# Side-chain changes in a minibinder against a GNAT family acetyltransferase

The target is a GNAT family acetyltransferase from unclassified Hyphomicrobiales, possibly one domain of the full protein.

Target sequence: MTGVPVGPRVGFRDLVPADTDAILDLWVAAWSAAMPMIDFEARREWFRDWLAQLRQEGFALRGAVEGKDGLDTDGPVIGFIALSPPRRHLDHIALKPDRWGSGLGAALLAEAKRLSPQGLVLDVNQANHRAVAFYEKQGFRRLRADRNPNSGLATWWYVWGDAEPPPRVASGE

Starting binder: GEEEERELFEFLKEMVAEYMDSDGEDEEKVRKELRERGLNDRQVEIFFKEVKRMYKYIQNVFNLSEHFMIIEAIRELMEKLR

Here is the predicted structure of the unmutated complex.
Amino acid sequence: MTGVPVGPRVGFRDLVPADTDAILDLWVAAWSAAMPMIDFEARREWFRDWLAQLRQEGFALRGAVEGKDGLDTDGPVIGFIALSPPRRHLDHIALKPDRWGSGLGAALLAEAKRLSPQGLVLDVNQANHRAVAFYEKQGFRRLRADRNPNSGLATWWYVWGDAEPPPRVASGE
Amino acid sequence: GEEEERELFEFLKEMVAEYMDSDGEDEEKVRKELRERGLNDRQVEIFFKEVKRMYKYIQNVFNLSEHFMIIEAIRELMEKLR
Repeated sequence: MTGVPVGPRVGFRDLVPADTDAILDLWVAAWSAAMPMIDFEARREWFRDWLAQLRQEGFALRGAVEGKDGLDTDGPVIGFIALSPPRRHLDHIALKPDRWGSGLGAALLAEAKRLSPQGLVLDVNQANHRAVAFYEKQGFRRLRADRNPNSGLATWWYVWGDAEPPPRVASGE
Repeated sequence: GEEEERELFEFLKEMVAEYMDSDGEDEEKVRKELRERGLNDRQVEIFFKEVKRMYKYIQNVFNLSEHFMIIEAIRELMEKLR
């Protein structure tokens, strides 16, 4: 072995509307490889609208870009986070499926912690045991169970530092 | 009708969640509920083929769009059940 294997050299930068096509390409490629029975290319415009809505709601989109020594931000976007700093809510962490296990997920989460140093909250499907194990390894604590109103799947709220889940639409909480 | 389609969608969503949340341990309970709802043998087998595929994929993704993915997969499942 010629040396210790090194994971991707990543830089981080804010993603602006000009980056939208690159994010869509990443999304379509990653999900088409993961779930070939769904035509994600046909869903490209849905995801474009979703990203635009997130920006209108004040969410920060922070991208991981591949570079020579982790300081170069000119390379392709290979992952991103969607973070609401006032709520300390990490809404999304996304990376190409072939980069899972490469250290990129931990790097994206470390960037989220850097951007929200007082705390973070996120949810994850209970059935996603790999992600559950990942967040616990990264210092997140299980806070409570919940259920996604769209999919009906059981979730865990996880917290790092000082943060609270977003409020739910109440009907007798 | 459109109301029947919505009711079937919500029922299938509930069955998918029951399978997923139990890590497949409730398979026989789900099978019974599908048959009581009126699904025939072919439809039940299509359901399990697809939900096992959904389960496999959900364990390999982070939290981006996986709820959207499940919704779209259930829509595809409904088409296959016709």

All structures and effects on binding here are computational predictions, not measurements.

## Step 1: Phe62Ser

Changing the binder's loop residue Phe62 to serine makes computed binding go down. The phenylalanine sits in a hydrophobic pocket formed by the target's Ile93, Leu95, Trp100, Ala131, Phe134 and Tyr135, whereas serine only grazes Ile93. A small polar side chain probably leaves too much of this greasy surface uncovered. The starting design remains the baseline.

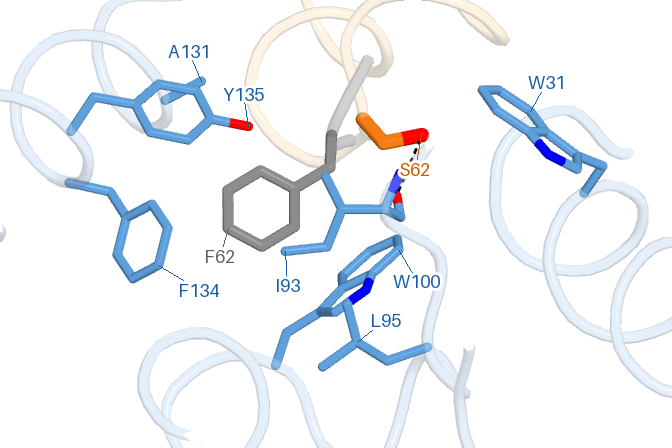
Phe62Ser near the target's Ile93, Trp100, Phe134 and Tyr135, with the old side chain gray, the new one orange and target residues blue. In every panel, a dashed line is a polar contact in that particular model; the text goes by what most predictions agree on, which may be fewer bonds.

## Step 2: Phe62Tyr

With tyrosine at the same loop position, the design ranks about level with the baseline. The ring still lies against the target's Trp100 and Phe134 but gives up the rest of the pocket packing. The residue gains a hydrogen bond to target Arg130 and, through its backbone, one to Tyr135. These polar contacts may offset the lost packing. Phe62 stays.

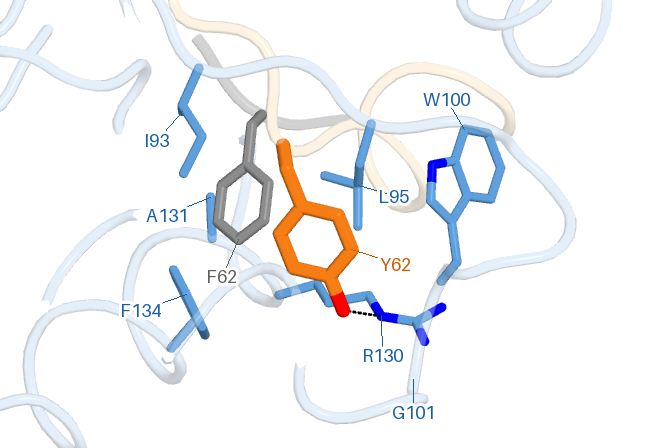
Phe62Tyr with the target's Trp100, Arg130 and Phe134.

## Step 3: Asp23Glu

Asp23Glu, in the loop after the binder's first helix, gives a poorer predicted binder. Both acids hydrogen-bond to the target's His129, but only aspartate also packs against it. Binder Asp21 loses its packing on target Ala154 and binder Ile58 lets go of target Asn125 and Asn128, although binder Ser65 gains a hydrogen bond to target His92. The charge is unchanged, so the extra length may be unsettling the fit. The change is dropped.

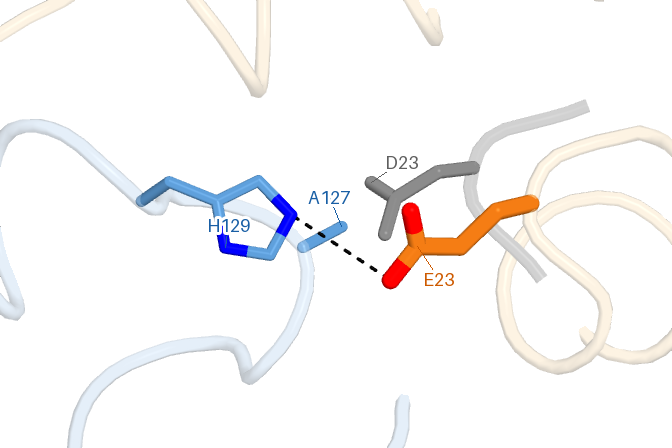
Asp23Glu beside the target's Ala127 and His129.

## Step 4: Phe62Pro

Putting proline in place of the binder's Phe62 leaves computed binding essentially unchanged. Proline only brushes the target's Ile93, Ala131 and Tyr135, but nearby binder Leu64 now packs against Ile93 and Tyr135. That partial substitution, which does not appear with serine, may explain the difference. The pocket seems to need nonpolar cover without strictly needing an aromatic ring. The baseline keeps Phe62.

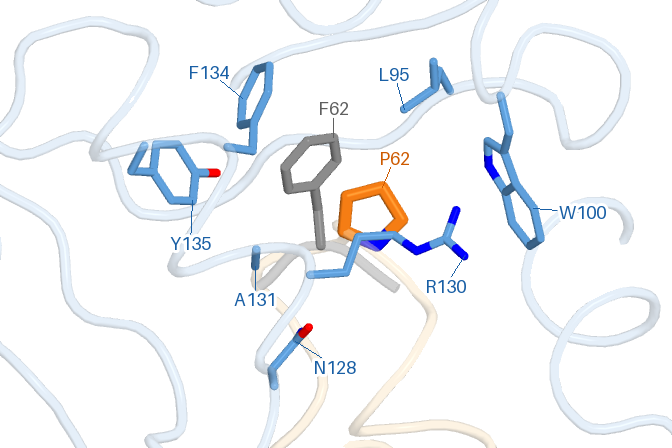
Phe62Pro with the target's Leu95, Trp100, Ala131, Phe134 and Tyr135.

## Step 5: Glu76Val

The design ranks about the same with Glu76Val, in the binder's fourth helix. Glutamate forms a salt bridge with the target's Arg43, while valine finds no lasting partner. The hydrogen bond from binder His67 to target Asn125 also disappears. The bridge looks dispensable, perhaps because binder Glu72 pairs with the same arginine. Glu76 is retained.

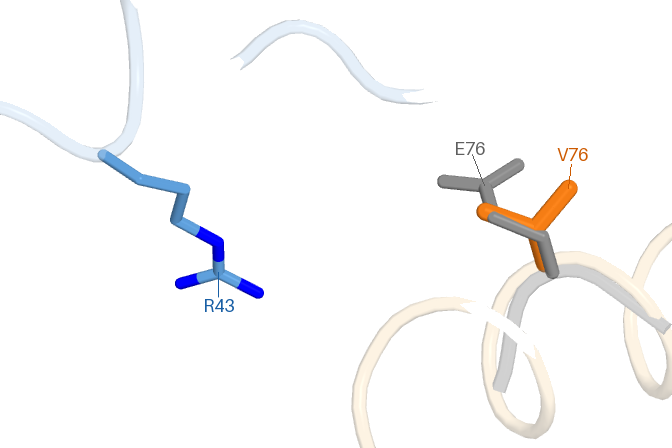
Glu76Val and the target's Arg43.

## Step 6: Leu64Lys

Leu64Lys, in the loop leading into the binder's fourth helix, makes no real difference to computed binding. Leucine rests on the target's His92, whereas lysine lies against Asp91 and forms a salt bridge with Asp123. A positive charge suits these acidic neighbors, but the cost of stripping water from charged groups may cancel the benefit. The baseline is unchanged.

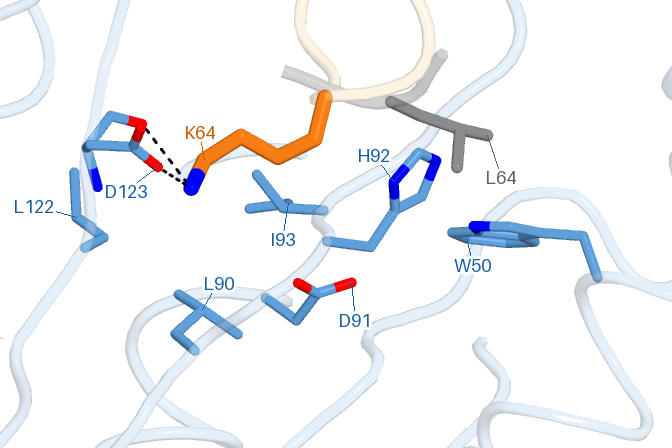
Leu64Lys among the target's Asp91, His92 and Asp123.

## Step 7: Ile71Val

Computed binding goes up with Ile71Val, in the binder's fourth helix. Isoleucine packs against the target's Asn150 and Ser151, while valine, shorter by one carbon, keeps only Asn150. Elsewhere, binder Val61 picks up packing on target Trp100. The local contacts alone do not explain the gain, though less bulk against this polar target loop may let the binder settle more comfortably. This design becomes the baseline.

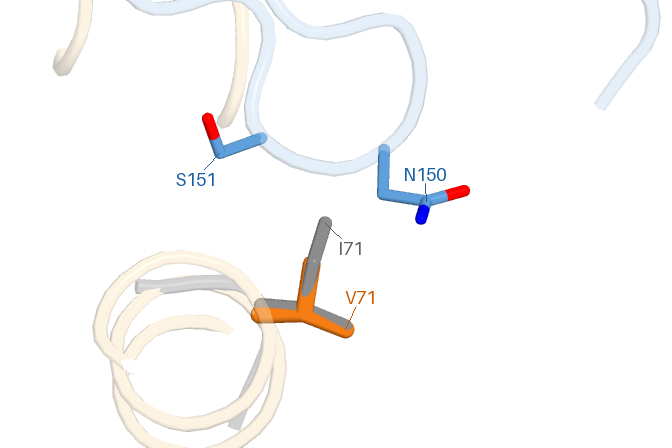
Ile71Val next to the target's Asn150 and Ser151.

## Step 8: Ile58Tyr

Ile58Tyr, in the binder's third helix, ranks far lower than the baseline. Isoleucine packs on the target's Asn125, and its backbone hydrogen-bonds to Asn128. Tyrosine keeps the Asn125 packing, adds a hydrogen bond there and reaches Leu153, but the Asn128 bond is gone. Binder Ala73 now meets target Ile38, and the backbone bond from binder Ser65 to target His92 breaks.

These exchanges do not obviously account for so large a drop. One possibility is that the long, rigid ring forces the binder to sit differently. Ile58 stays.

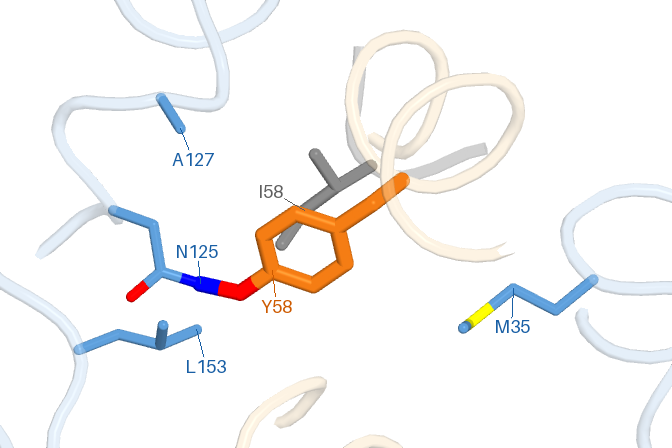
Ile58Tyr with the target's Met35, Asn125, Ala127 and Leu153.

## Step 9: Asp21Asn

Asp21Asn, in the binder's first helix, is about as good a predicted binder as the baseline. Removing the charge costs the salt bridge with the target's Arg147. Asparagine keeps the packing and hydrogen bond at target Ala154, and adds a bond to the Gly152 backbone and packing on Leu153. Its amide can donate as well as accept hydrogen bonds, which plausibly makes up for the lost bridge. The change is not carried forward.

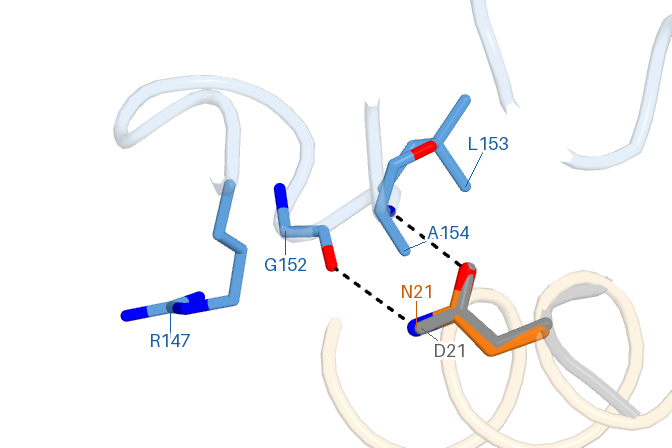
Asp21Asn by the target's Arg147, Gly152, Leu153 and Ala154.

## Step 10: Phe68Leu

Replacing Phe68 with leucine in the binder's fourth helix makes a poorer predicted binder. The phenyl ring packs against the target's Trp27, Arg43 and Trp46. Leucine holds on to Trp46 and finds Trp50, but loses the other partners, and binder Ser65 loses its backbone bond to target His92. Tryptophans and arginine pair well with flat aromatic faces, which a branched aliphatic group probably cannot imitate. The baseline keeps Phe68.

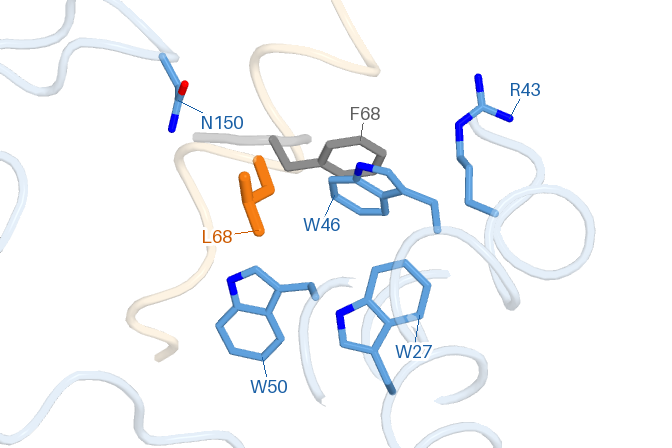
Phe68Leu with the target's Trp27, Arg43, Trp46 and Trp50.

## Step 11: Val61Leu

With Val61Leu, in the loop after the binder's third helix, the design ranks lower. Valine packs on the target's Trp100 in this baseline, while leucine packs on Trp31. Both keep a backbone hydrogen bond to target Asn128, though the bond from binder Ser65 to target His92 is again missing. Trading one tryptophan for another does not clearly explain the decline, and the change is discarded.

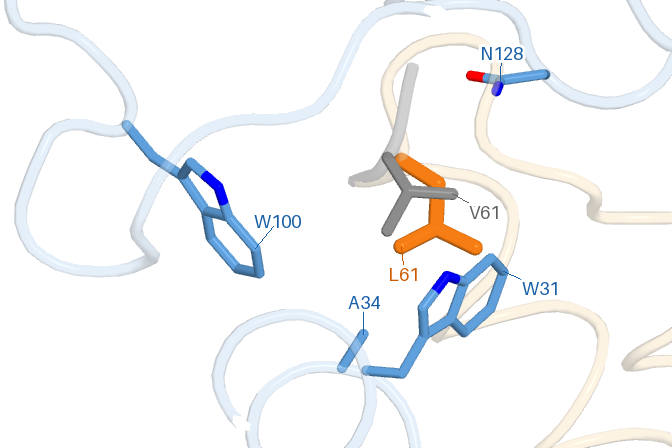
Val61Leu near the target's Trp31, Trp100 and Asn128.

## Step 12: Phe68Val

Computed binding goes down when the binder's Phe68 becomes valine. Of the ring's target partners, Trp27, Arg43 and Trp46, only Trp46 remains. Other contacts shuffle too: binder Tyr57 trades target Trp31 for Pro36, and binder Met69 trades target Trp27 for Met35. Together with the leucine result, this suggests that hydrophobicity alone is insufficient and that the site favors a broad aromatic side chain. Phe68 stays.

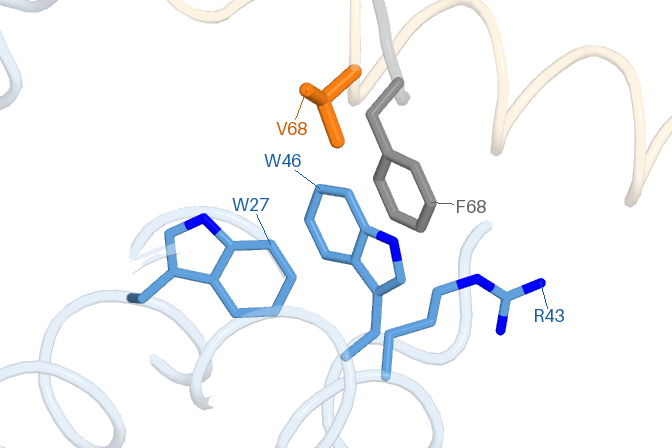
Phe68Val alongside the target's Trp27, Arg43 and Trp46.

## Step 13: His67Asn

His67Asn, in the binder's fourth helix, gives a better predicted binder. In the baseline, histidine packs on the target's Asn148 and Ser151 and hydrogen-bonds to Ser151. Asparagine preserves all of this and adds a hydrogen bond to Asn125, so a compact amide appears to fit this polar cluster better than the ring.

Binder Val71 also gains packing on target Ser151. The backbone bonds from binder Ile58 to target Asn128 and from binder Ser65 to target His92 both disappear, which suggests that neither loss alone explains the earlier declines. The new baseline carries Asn67 and Val71.

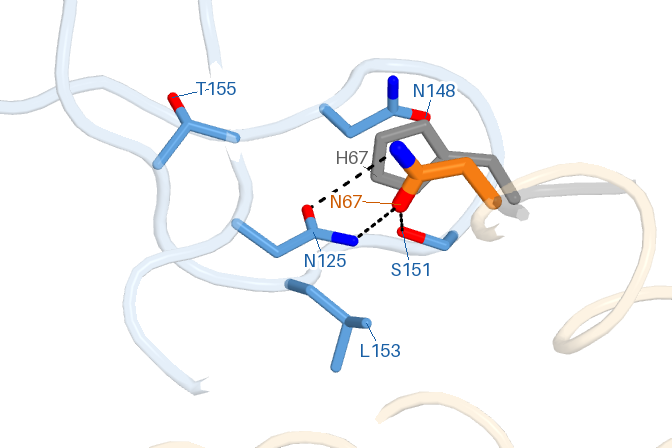
His67Asn among the target's Asn125, Asn148 and Ser151.

## Step 14: Val61Phe

Val61Phe, in the binder's loop, ranks on a par with the baseline. Valine here packs on the target's Trp31 and makes a backbone hydrogen bond to Asn128. Phenylalanine gives up both and packs on Trp100, an aromatic pairing that may compensate. Since this larger residue is tolerated, size alone is unlikely to explain leucine's result, although the baselines differ. Val61 is retained.

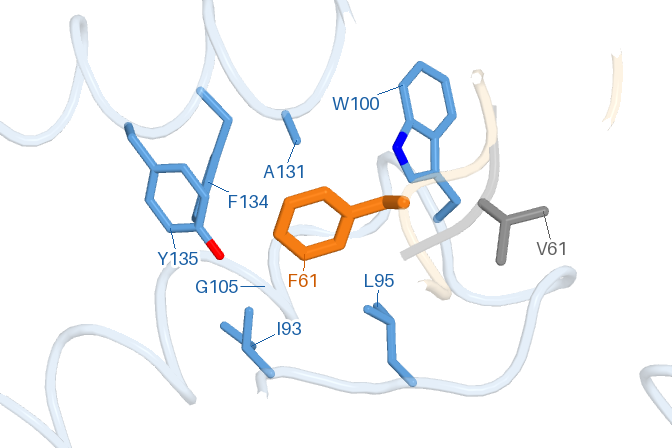
Val61Phe, with the old binder overlaid on the new pose, near the target's Leu95, Trp100, Phe134 and Tyr135.

## Step 15: Glu76Asp

Computed binding holds steady with Glu76Asp in the binder's fourth helix. The shorter acid still forms the salt bridge with the target's Arg43. Binder Ile58 regains its backbone bond to target Asn128, and binder Met69 exchanges target Met35 for Trp27. With valine also tolerated, neither length nor charge seems to matter much at this position. The baseline stands.

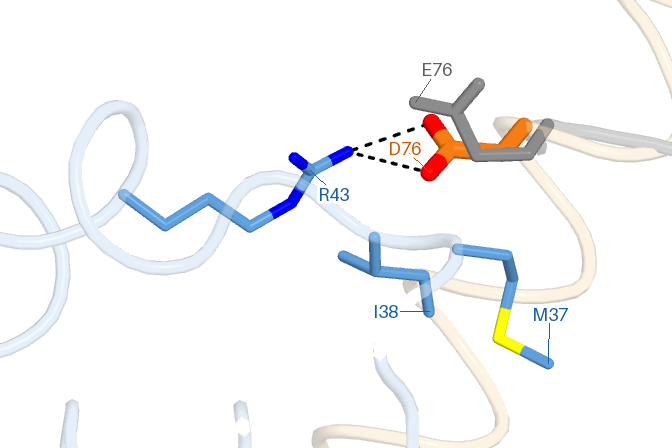
Glu76Asp with the target's Met37, Ile38 and Arg43.

## Step 16: Asn63Phe

Changing the binder's loop residue Asn63 to phenylalanine leaves the ranking about where it was. Asparagine only skims the target's Ile93 and Ala94, whereas the ring packs against Ala30 and Trp31. These nonpolar partners suit phenylalanine, and the contacts do not reveal why the added packing brings no predicted gain. The change is not adopted.

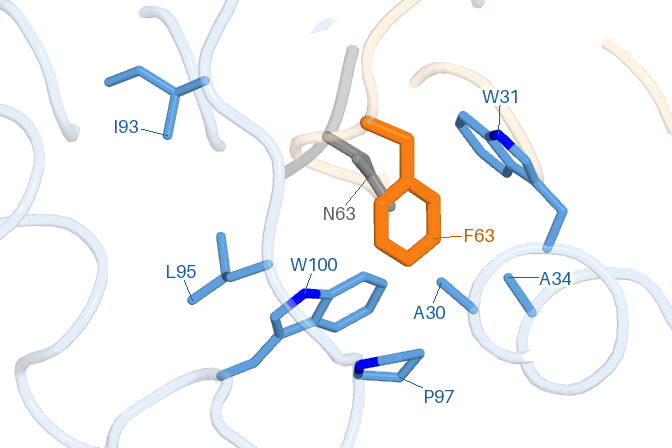
Asn63Phe near the target's Ala30, Trp31 and Ile93.

## Step 17: Arg53Lys

Arg53Lys, in the binder's third helix, is an equally good predicted binder, or nearly so. Arginine packs against the target's Met37, which lysine touches only lightly, and binder Ser65 recovers its backbone bond to target His92. The positive charge is conserved, and the Met37 contact probably contributes little. Arg53 stays.

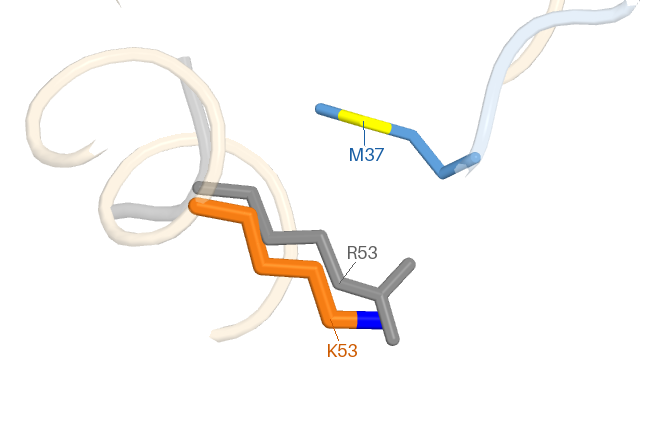
Arg53Lys beside the target's Met37.

## What the predictions favor against this target

The best design is the baseline from step 13, which carries His67Asn and Ile71Val. It ranks higher than the start, and its interface is predicted with confidence.

Final binder: GEEEERELFEFLKEMVAEYMDSDGEDEEKVRKELRERGLNDRQVEIFFKEVKRMYKYIQNVFNLSENFMIVEAIRELMEKLR

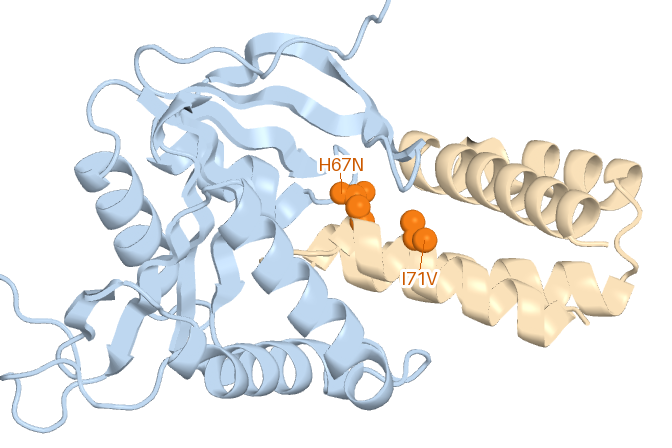
The whole final complex, with the target pale blue, the binder pale orange and the side chains changed from the start as orange spheres.

The predictions favor nonpolar coverage of two target patches. Binder Phe68 meets the target's Trp27, Arg43 and Trp46, where smaller aliphatic residues fall short. Binder Phe62 fills the pocket around target Ile93, Leu95, Phe134 and Tyr135. Tyrosine is tolerated there, as is proline, apparently with help from binder Leu64.

Against the target's polar Asn125 and its Asn148 to Ser151 stretch, compact side chains fare best: a hydrogen-bonding asparagine at binder position 67 and valine at 71. Nearby, the predictions prefer isoleucine at binder position 58, and the short aspartate at 23 against target His129.

Individual salt bridges appear to matter less. Those at binder positions 21 and 76 can each be removed with little predicted cost, and adding one at 64 gains nothing. Binder positions 53 and 63 also tolerate the changes tried.

The choices to avoid in the binder, on these predictions, are tyrosine at 58 above all, then serine at 62, leucine or valine at 68, leucine at 61 and glutamate at 23.